Target, a SET domain-containing protein from Palleronia (possibly a single domain of it): MLLVKHFVSTSSIHNLGLFIGEAVIKDCPIWRFEPEYDVEIPETILDEFDDTLRHLVLDCAEYFSDRRIYRLGNDADIFMNHSETPNLIDLGDVMIAARDIAVGEELTCDYRKVHVANYRPPGERVLEIPPP

Starting design, an 87-residue minibinder: SEEERENEEKIRMIRLLANLILRLGSMGKIGEEQAFELLDRLEKVADSVSPKLSERVDRLLEHTEKILVHIFPRVAKRLKDFYKSRQ

Computed backbone of the complex, before any changes:
Amino acid sequence: MLLVKHFVSTSSIHNLGLFIGEAVIKDCPIWRFEPEYDVEIPETILDEFDDTLRHLVLDCAEYFSDRRIYRLGNDADIFMNHSETPNLIDLGDVMIAARDIAVGEELTCDYRKVHVANYRPPGERVLEIPPP
Amino acid sequence: SEEERENEEKIRMIRLLANLILRLGSMGKIGEEQAFELLDRLEKVADSVSPKLSERVDRLLEHTEKILVHIFPRVAKRLKDFYKSRQ
Repeated sequence: MLLVKHFVSTSSIHNLGLFIGEAVIKDCPIWRFEPEYDVEIPETILDEFDDTLRHLVLDCAEYFSDRRIYRLGNDADIFMNHSETPNLIDLGDVMIAARDIAVGEELTCDYRKVHVANYRPPGERVLEIPPP
Repeated sequence: SEEERENEEKIRMIRLLANLILRLGSMGKIGEEQAFELLDRLEKVADSVSPKLSERVDRLLEHTEKILVHIFPRVAKRLKDFYKSRQ
């Protein structure tokens, strides 16, 4: 869950982006895992889902290999874009400001330094999006 | 208790379906029709949760609707009508 004032708008990076609505200083908590809204699914429980639901989860969840879980969020952080020079640091259950961030800046993270998105066990198929 | 466990499993399923609509929708991996199908499933589960937990479910659905308006406005409208009708 986002802990700061924010808004979603058109991004110069990609499609929609997440923007901060207040100034924050370095190390300020920006996002925290919230079990009432965010979902964790052990991989053993995922194997018990019907095939349709399981494939939908595999198409969009982040995988945490140290805990063998899939995680899905329920906040505007789903619009957060990647940057090579991000202003957020992912510590797992919390994201903090990597530096002072001014009002109206786009919030970004390094997707290579977060957990594995869209992890697929061997032999699993990708959900295909129908063309317009 | 067994009832408490069953209700927590249902709330977890509601959370999961909501998060799938948001995440798959934001990635462009599902369309509006699939989002309505997932919402149908979510609404059935929500109706099966004990009434004593209705406020907890409705807070989740209201939060989901506020994000969903950026992705599927018509699906968000139906979700809003659903949780408003339960008050």

The site on the target combined a hydrophobic patch (V39, I41, F49, L53, L56, V57, C60 and L72), more polar loops around E36, Y37 and N74, and a short helical stretch bearing I78 and F79. Binder helix 1 lay across the patch and reached the loops, helix 3 ran from target E36 to F79, and helix 2 met target D50 and L56. All structures and outcomes here were computed, and none was tested experimentally. Each variant was built on the running best and compared with it. Mutations always refer to the binder.

S26I/R41A/R56L/H70F was predicted to bind far worse than the starting design. In helix 1, I26 added target F79 to the I78 contact made by serine, while F70 in helix 3 kept target F79 and traded target V8 for L16. Replacing the arginines removed their salt bridges to target D50 and E36. The lost charge pairing may have outweighed the new hydrophobic contacts, though the mutations were not tested separately.

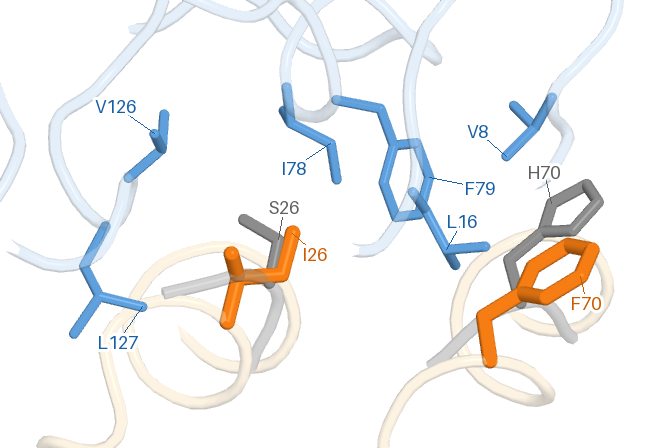
H70F and S26I near target V8, L16, I78 and F79, with old side chains gray, new ones orange and target residues blue. Only one of the repeated predictions is pictured each time, with dashes for its possible hydrogen bonds; the discussion ignores those that don't recur across predictions.

L20Y/H63F/H70V/I71Y was also predicted to bind far worse, and could not be placed reliably on the target. Binder L20 had nestled against target L56, V57 and L72, where a larger, hydroxyl-bearing ring might not fit. The other mutations altered helix 3 residues that had met target N74 or F79, so the cause remained open.

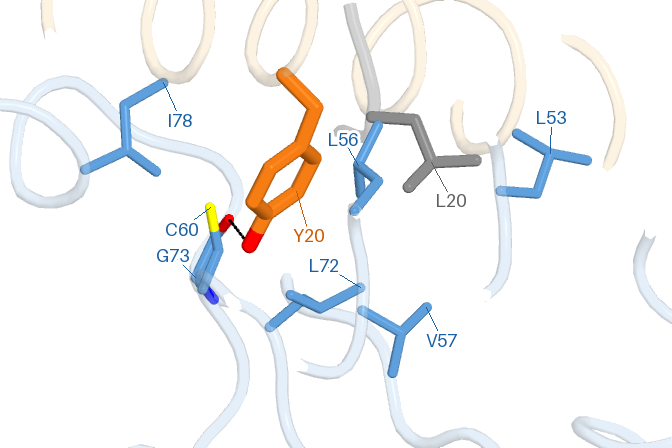
L20Y beside target L56, V57 and L72.

L60R alone weakened predicted binding. This helix 3 leucine had rested against target Y37, whereas arginine touched target N74 instead, and binder H63 lost its packing against target M1 and N74. A nonpolar side chain probably suited the tyrosine ring better than a long, charged one.

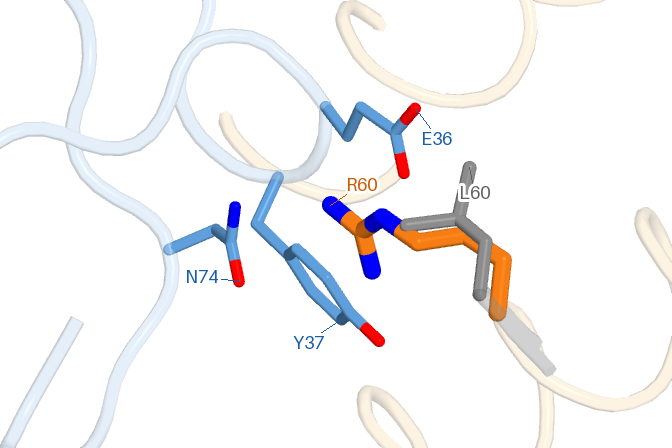
L60R with target E36, Y37 and N74.

With N19Q/K29E/R59E/L60M, predicted binding was much worse. In helix 1, the longer Q19 still hydrogen-bonded to target N74 but lost asparagine's bonds to the backbone of target Y37 and L72. E29, in a loop, gave up lysine's bond to the backbone of target D59, and neither E59 nor M60 held on to target Y37. The added negative charge may also have been unwelcome at a site rich in acidic residues.

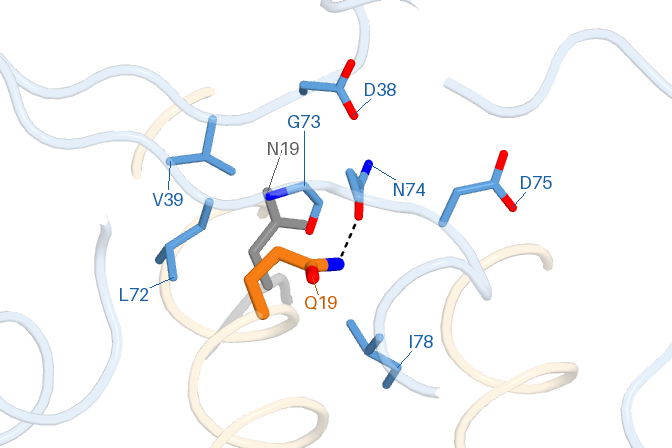
N19Q among target V39, L72, G73 and N74.

A18V/N19H/R23H/R56F was predicted to bind far worse, with no dependable bound arrangement. Binder A18 had only grazed target N74, but N19 had hydrogen-bonded to the loops, R23 had lain against target C60 and I78, and R56 had paired with target E36. Rigid rings may have been unable to reproduce those interactions.

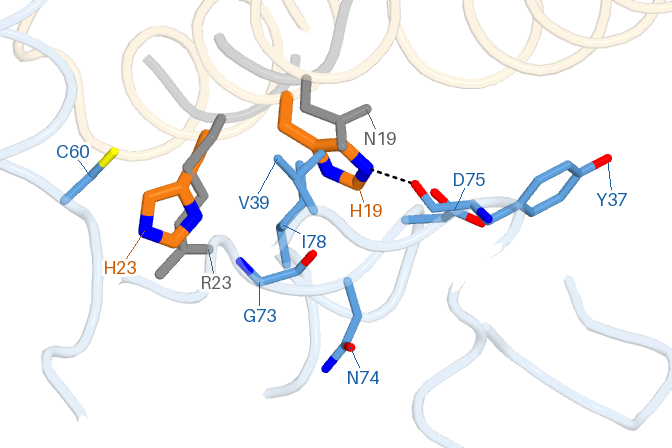
N19H and R23H near target Y37, C60, N74 and I78.

The single mutation H63Q was predicted to bind worse. In helix 3, histidine had contacted target M1, Y37 and N74 and hydrogen-bonded to the N74 backbone. Glutamine merely brushed target Y37, which suggested that polarity was not enough here without the right shape and reach.

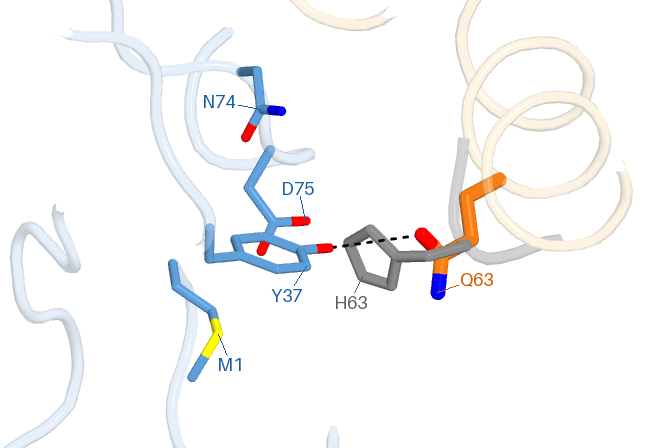
H63Q with target M1, Y37, N74 and D75.

R23K was predicted to bind far better and became the running best. This helix 1 side chain kept its contact with target C60 and exchanged I78 for L72. Along the same helix, binder R12 gained target I41, and binder L16 and N19 gained target V39. Lysine retains the positive charge without arginine's broad guanidinium group, and its slimmer end may have let the helix settle more closely onto the hydrophobic patch.

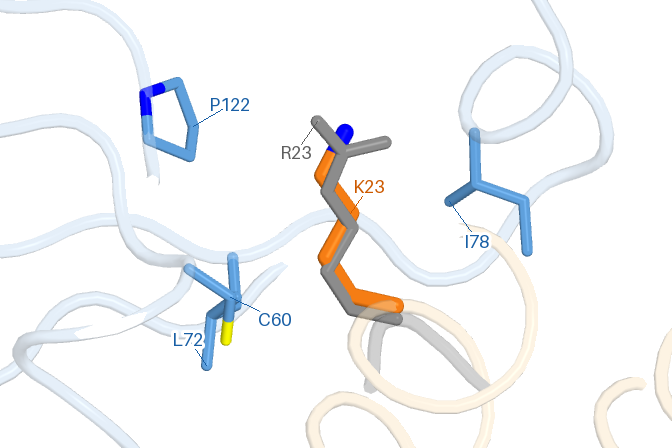
R23K beside target C60, L72 and I78.

For R15V/L24E/R41S/R56A, the prediction was much worse binding and an uncertain placement. In helix 1, valine could not supply R15's side-chain hydrogen bonds to the backbone of target P35 and E36, and glutamate put a charge where L24 had touched target L56 and C60. The arginines paired with target D50 and E36 were removed too. Any of these changes could have contributed.

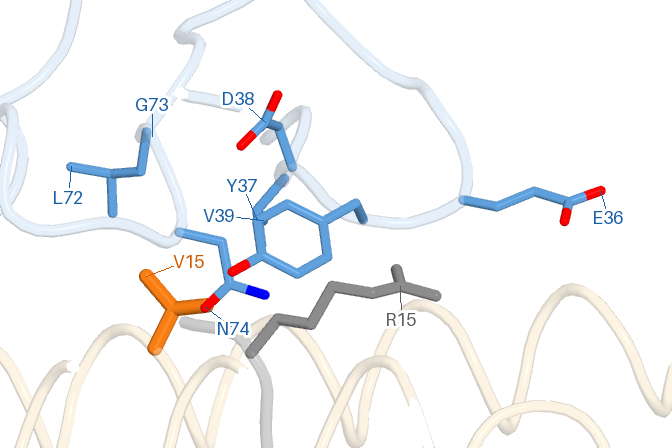
R15V near target E36, Y37, D38 and V39.

R59K left predicted binding about the same and was not kept. Both side chains only skimmed target Y37 from helix 3, consistent with a peripheral position that accepts either basic residue. Binder H63 lost its bond to the backbone of target N74 at no evident cost.

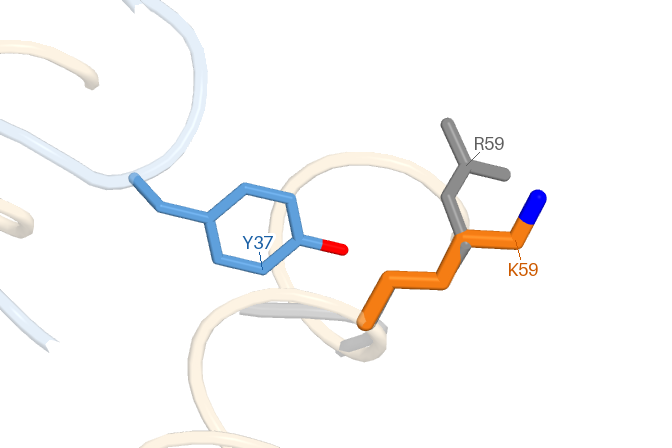
R59K next to target Y37.

M13F/N19Y/H63Q/T64H was predicted to bind far worse, and the binder shifted on the target. F13 kept target L53 but lost methionine's contact with F49. Y19 retained only a touch on target N74, with none of asparagine's hydrogen bonds, while Q63 and H64 made no lasting contact where histidine and threonine had bonded to N74. Dismantling the polar network around that residue probably helped displace the binder.

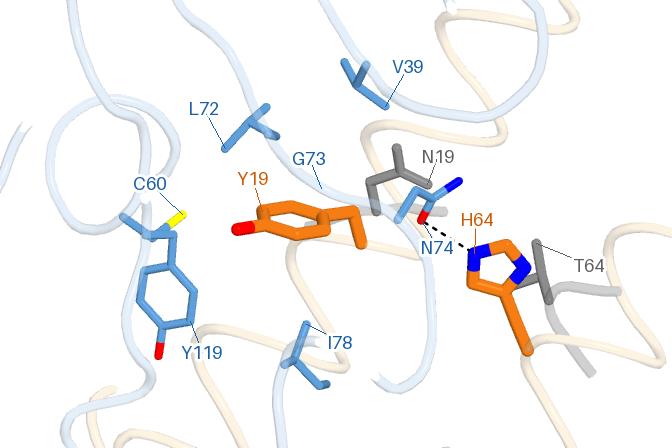
N19Y and T64H around target L72, G73 and N74.

I11F/R12F/H63N/I67V improved predicted binding, and all four mutations joined R23K in the running best. In helix 1, F11 reached target E36 where isoleucine had made no stable contact, and F12 covered target V39, I41 and F49 where arginine had met only I41. In helix 3, N63 gave up target M1 and D75 but kept Y37 and hydrogen-bonded to both the backbone and side chain of N74. V67 preserved isoleucine's contacts with target D75, A76, I78 and F79. Better coverage of the hydrophobic patch and a compact amide at N74 were both plausible reasons, but neither was isolated.

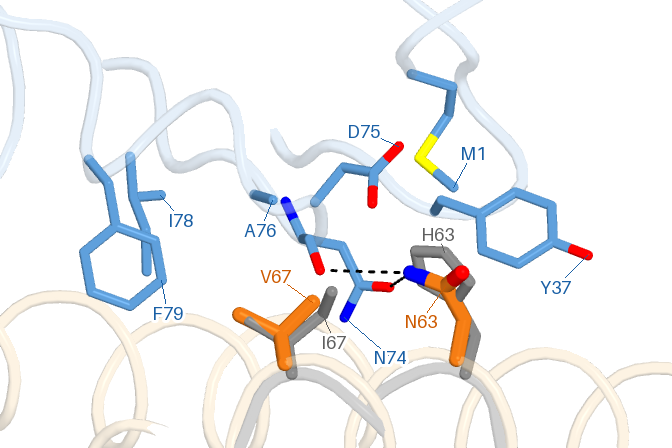
I67V and H63N with target Y37, N74, D75, I78 and F79.

K29R/R41I/N63F/I71S was predicted to bind worse. R29 lost the bond to the backbone of target D59, I41 lost arginine's salt bridge to target D50 and contact with L53, and S71 scarcely reached target F79, which isoleucine had leaned on. F63 touched target M1, Y37, N74 and D75, but its ring could not replace asparagine's hydrogen bonds. Its wider contact apparently did not offset the combined losses.

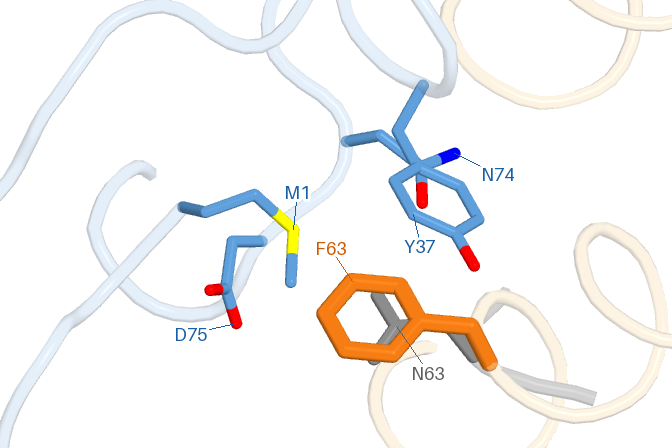
N63F among target M1, Y37, N74 and D75.

Predicted binding fell sharply with M13Q/L24F/R59Q/H70R, for which no trustworthy complex emerged. Binder position 13 became polar beside target L53, position 24 grew bulkier against target L56 and C60, and position 70 gained a charge by target V8 and F79. Each was a possible mismatch with a nonpolar surface, whereas R59 had had little contact to lose.

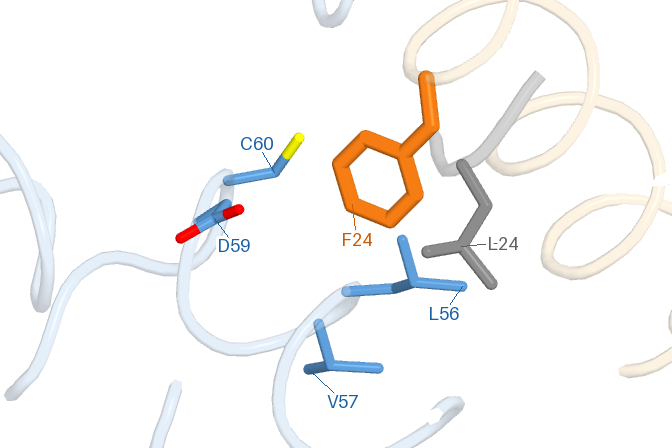
L24F facing target L56, V57, D59 and C60.

L24A/E33K/A35G/S85A was predicted to bind about as well as the running best and was not adopted. Alanine kept only a faint touch on target L56 and C60, against which leucine had packed. Binder positions 33 and 35 in helix 2 and 85 in helix 4 had no persistent target contact before or after.

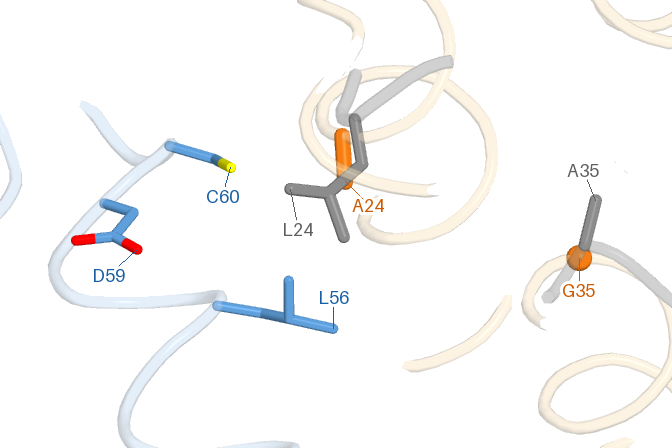
L24A and A35G, with target L56, D59 and C60.

L24A on its own likewise made no real difference to predicted binding and was not carried forward. As in the previous variant, binder F12, R15 and L16 gained target I45, V39 and I41, respectively, while binder M13 lost target L53, R15 lost its packing on target E36, and K29 lost its bond to target D59. These exchanges may have balanced out. The match between the two variants suggested that the accompanying mutations had done little.

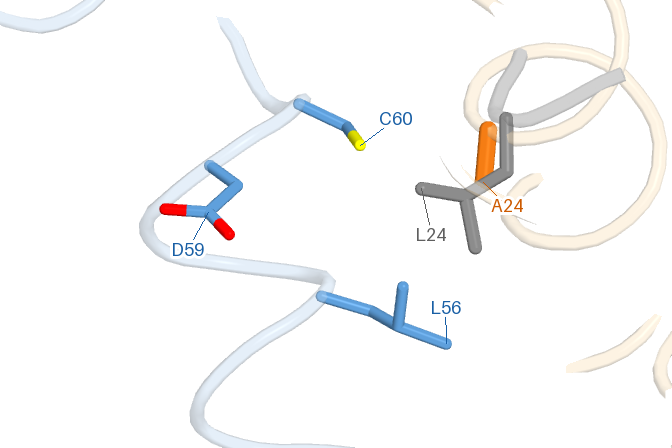
L24A alone beside target L56, D59 and C60.

F11N/N19V/R41Y/R59W was predicted to bind much worse. N11 no longer reached target E36, and Y41 lost arginine's contacts with target D50 and L53. V19 sat against target V39, L72 and N74 but had no polar group to make asparagine's hydrogen bonds. W59 gained packing on target M1 and Y37, evidently too little to compensate.

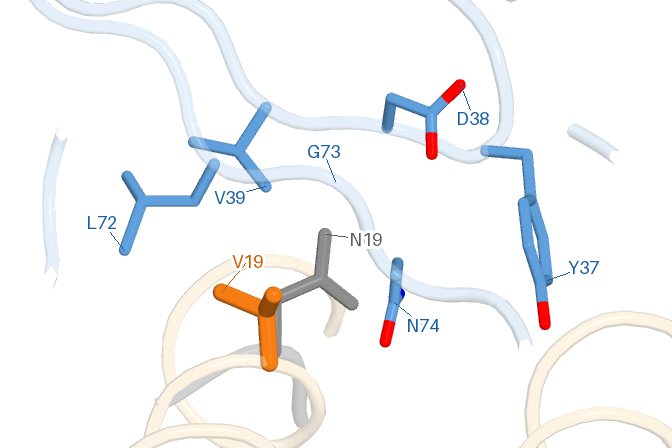
N19V near target Y37, V39, L72 and N74.

L16Y alone gave far worse predicted binding and left the binder without a reliable position. This helix 1 leucine had faced the hydrophobic patch, touching target F49. Tyrosine was probably too large or too polar for that space, although there were no dependable new contacts to confirm this.

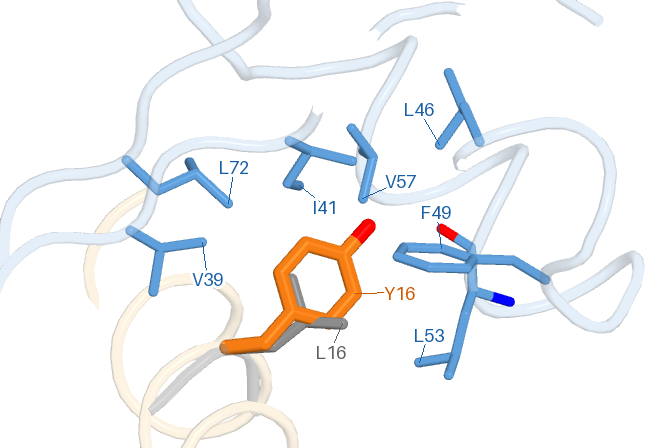
L16Y, with the variant overlaid on the earlier design's pose, near target V39, I41, F49 and L53.

The best design overall carried I11F/R12F/R23K/H63N/I67V. It was predicted to bind far better than the start, with a confidently modelled interface.

Final design: SEEERENEEKFFMIRLLANLILKLGSMGKIGEEQAFELLDRLEKVADSVSPKLSERVDRLLENTEKVLVHIFPRVAKRLKDFYKSRQ

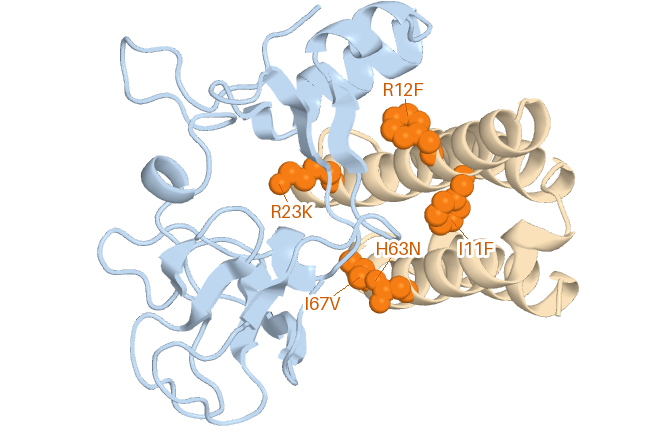
The whole final complex, with the target pale blue, the binder pale orange and side chains differing from the start as orange spheres.

Against this target, the predictions favored a binder whose helix 1 fitted the hydrophobic patch closely. The clearest preferences, from single mutations, were lysine over arginine at binder position 23, leucine over tyrosine at 16, and leucine over arginine at 60 in helix 3, against target Y37. Phenylalanines at binder 11 and 12 belonged to an improved combination, and leucine at 20 and nonpolar residues at 67 and 71 covered the patch and target F79. Binder position 24 tolerated alanine, and 59 tolerated lysine.

The loops around target N74 appeared to need well-placed hydrogen-bonding groups from the binder: asparagine at 19, asparagine or histidine rather than glutamine at 63, and threonine at 64. Binder R15 bonded to the target backbone, and R41 and R56 paired with target D50 and E36. Every variant replacing N19, T64 or one of these arginines was predicted to bind worse, though always alongside other mutations. The predictions therefore favored keeping these polar anchors and avoiding bulky rings at binder 16, and probably at 19 and 20 as well.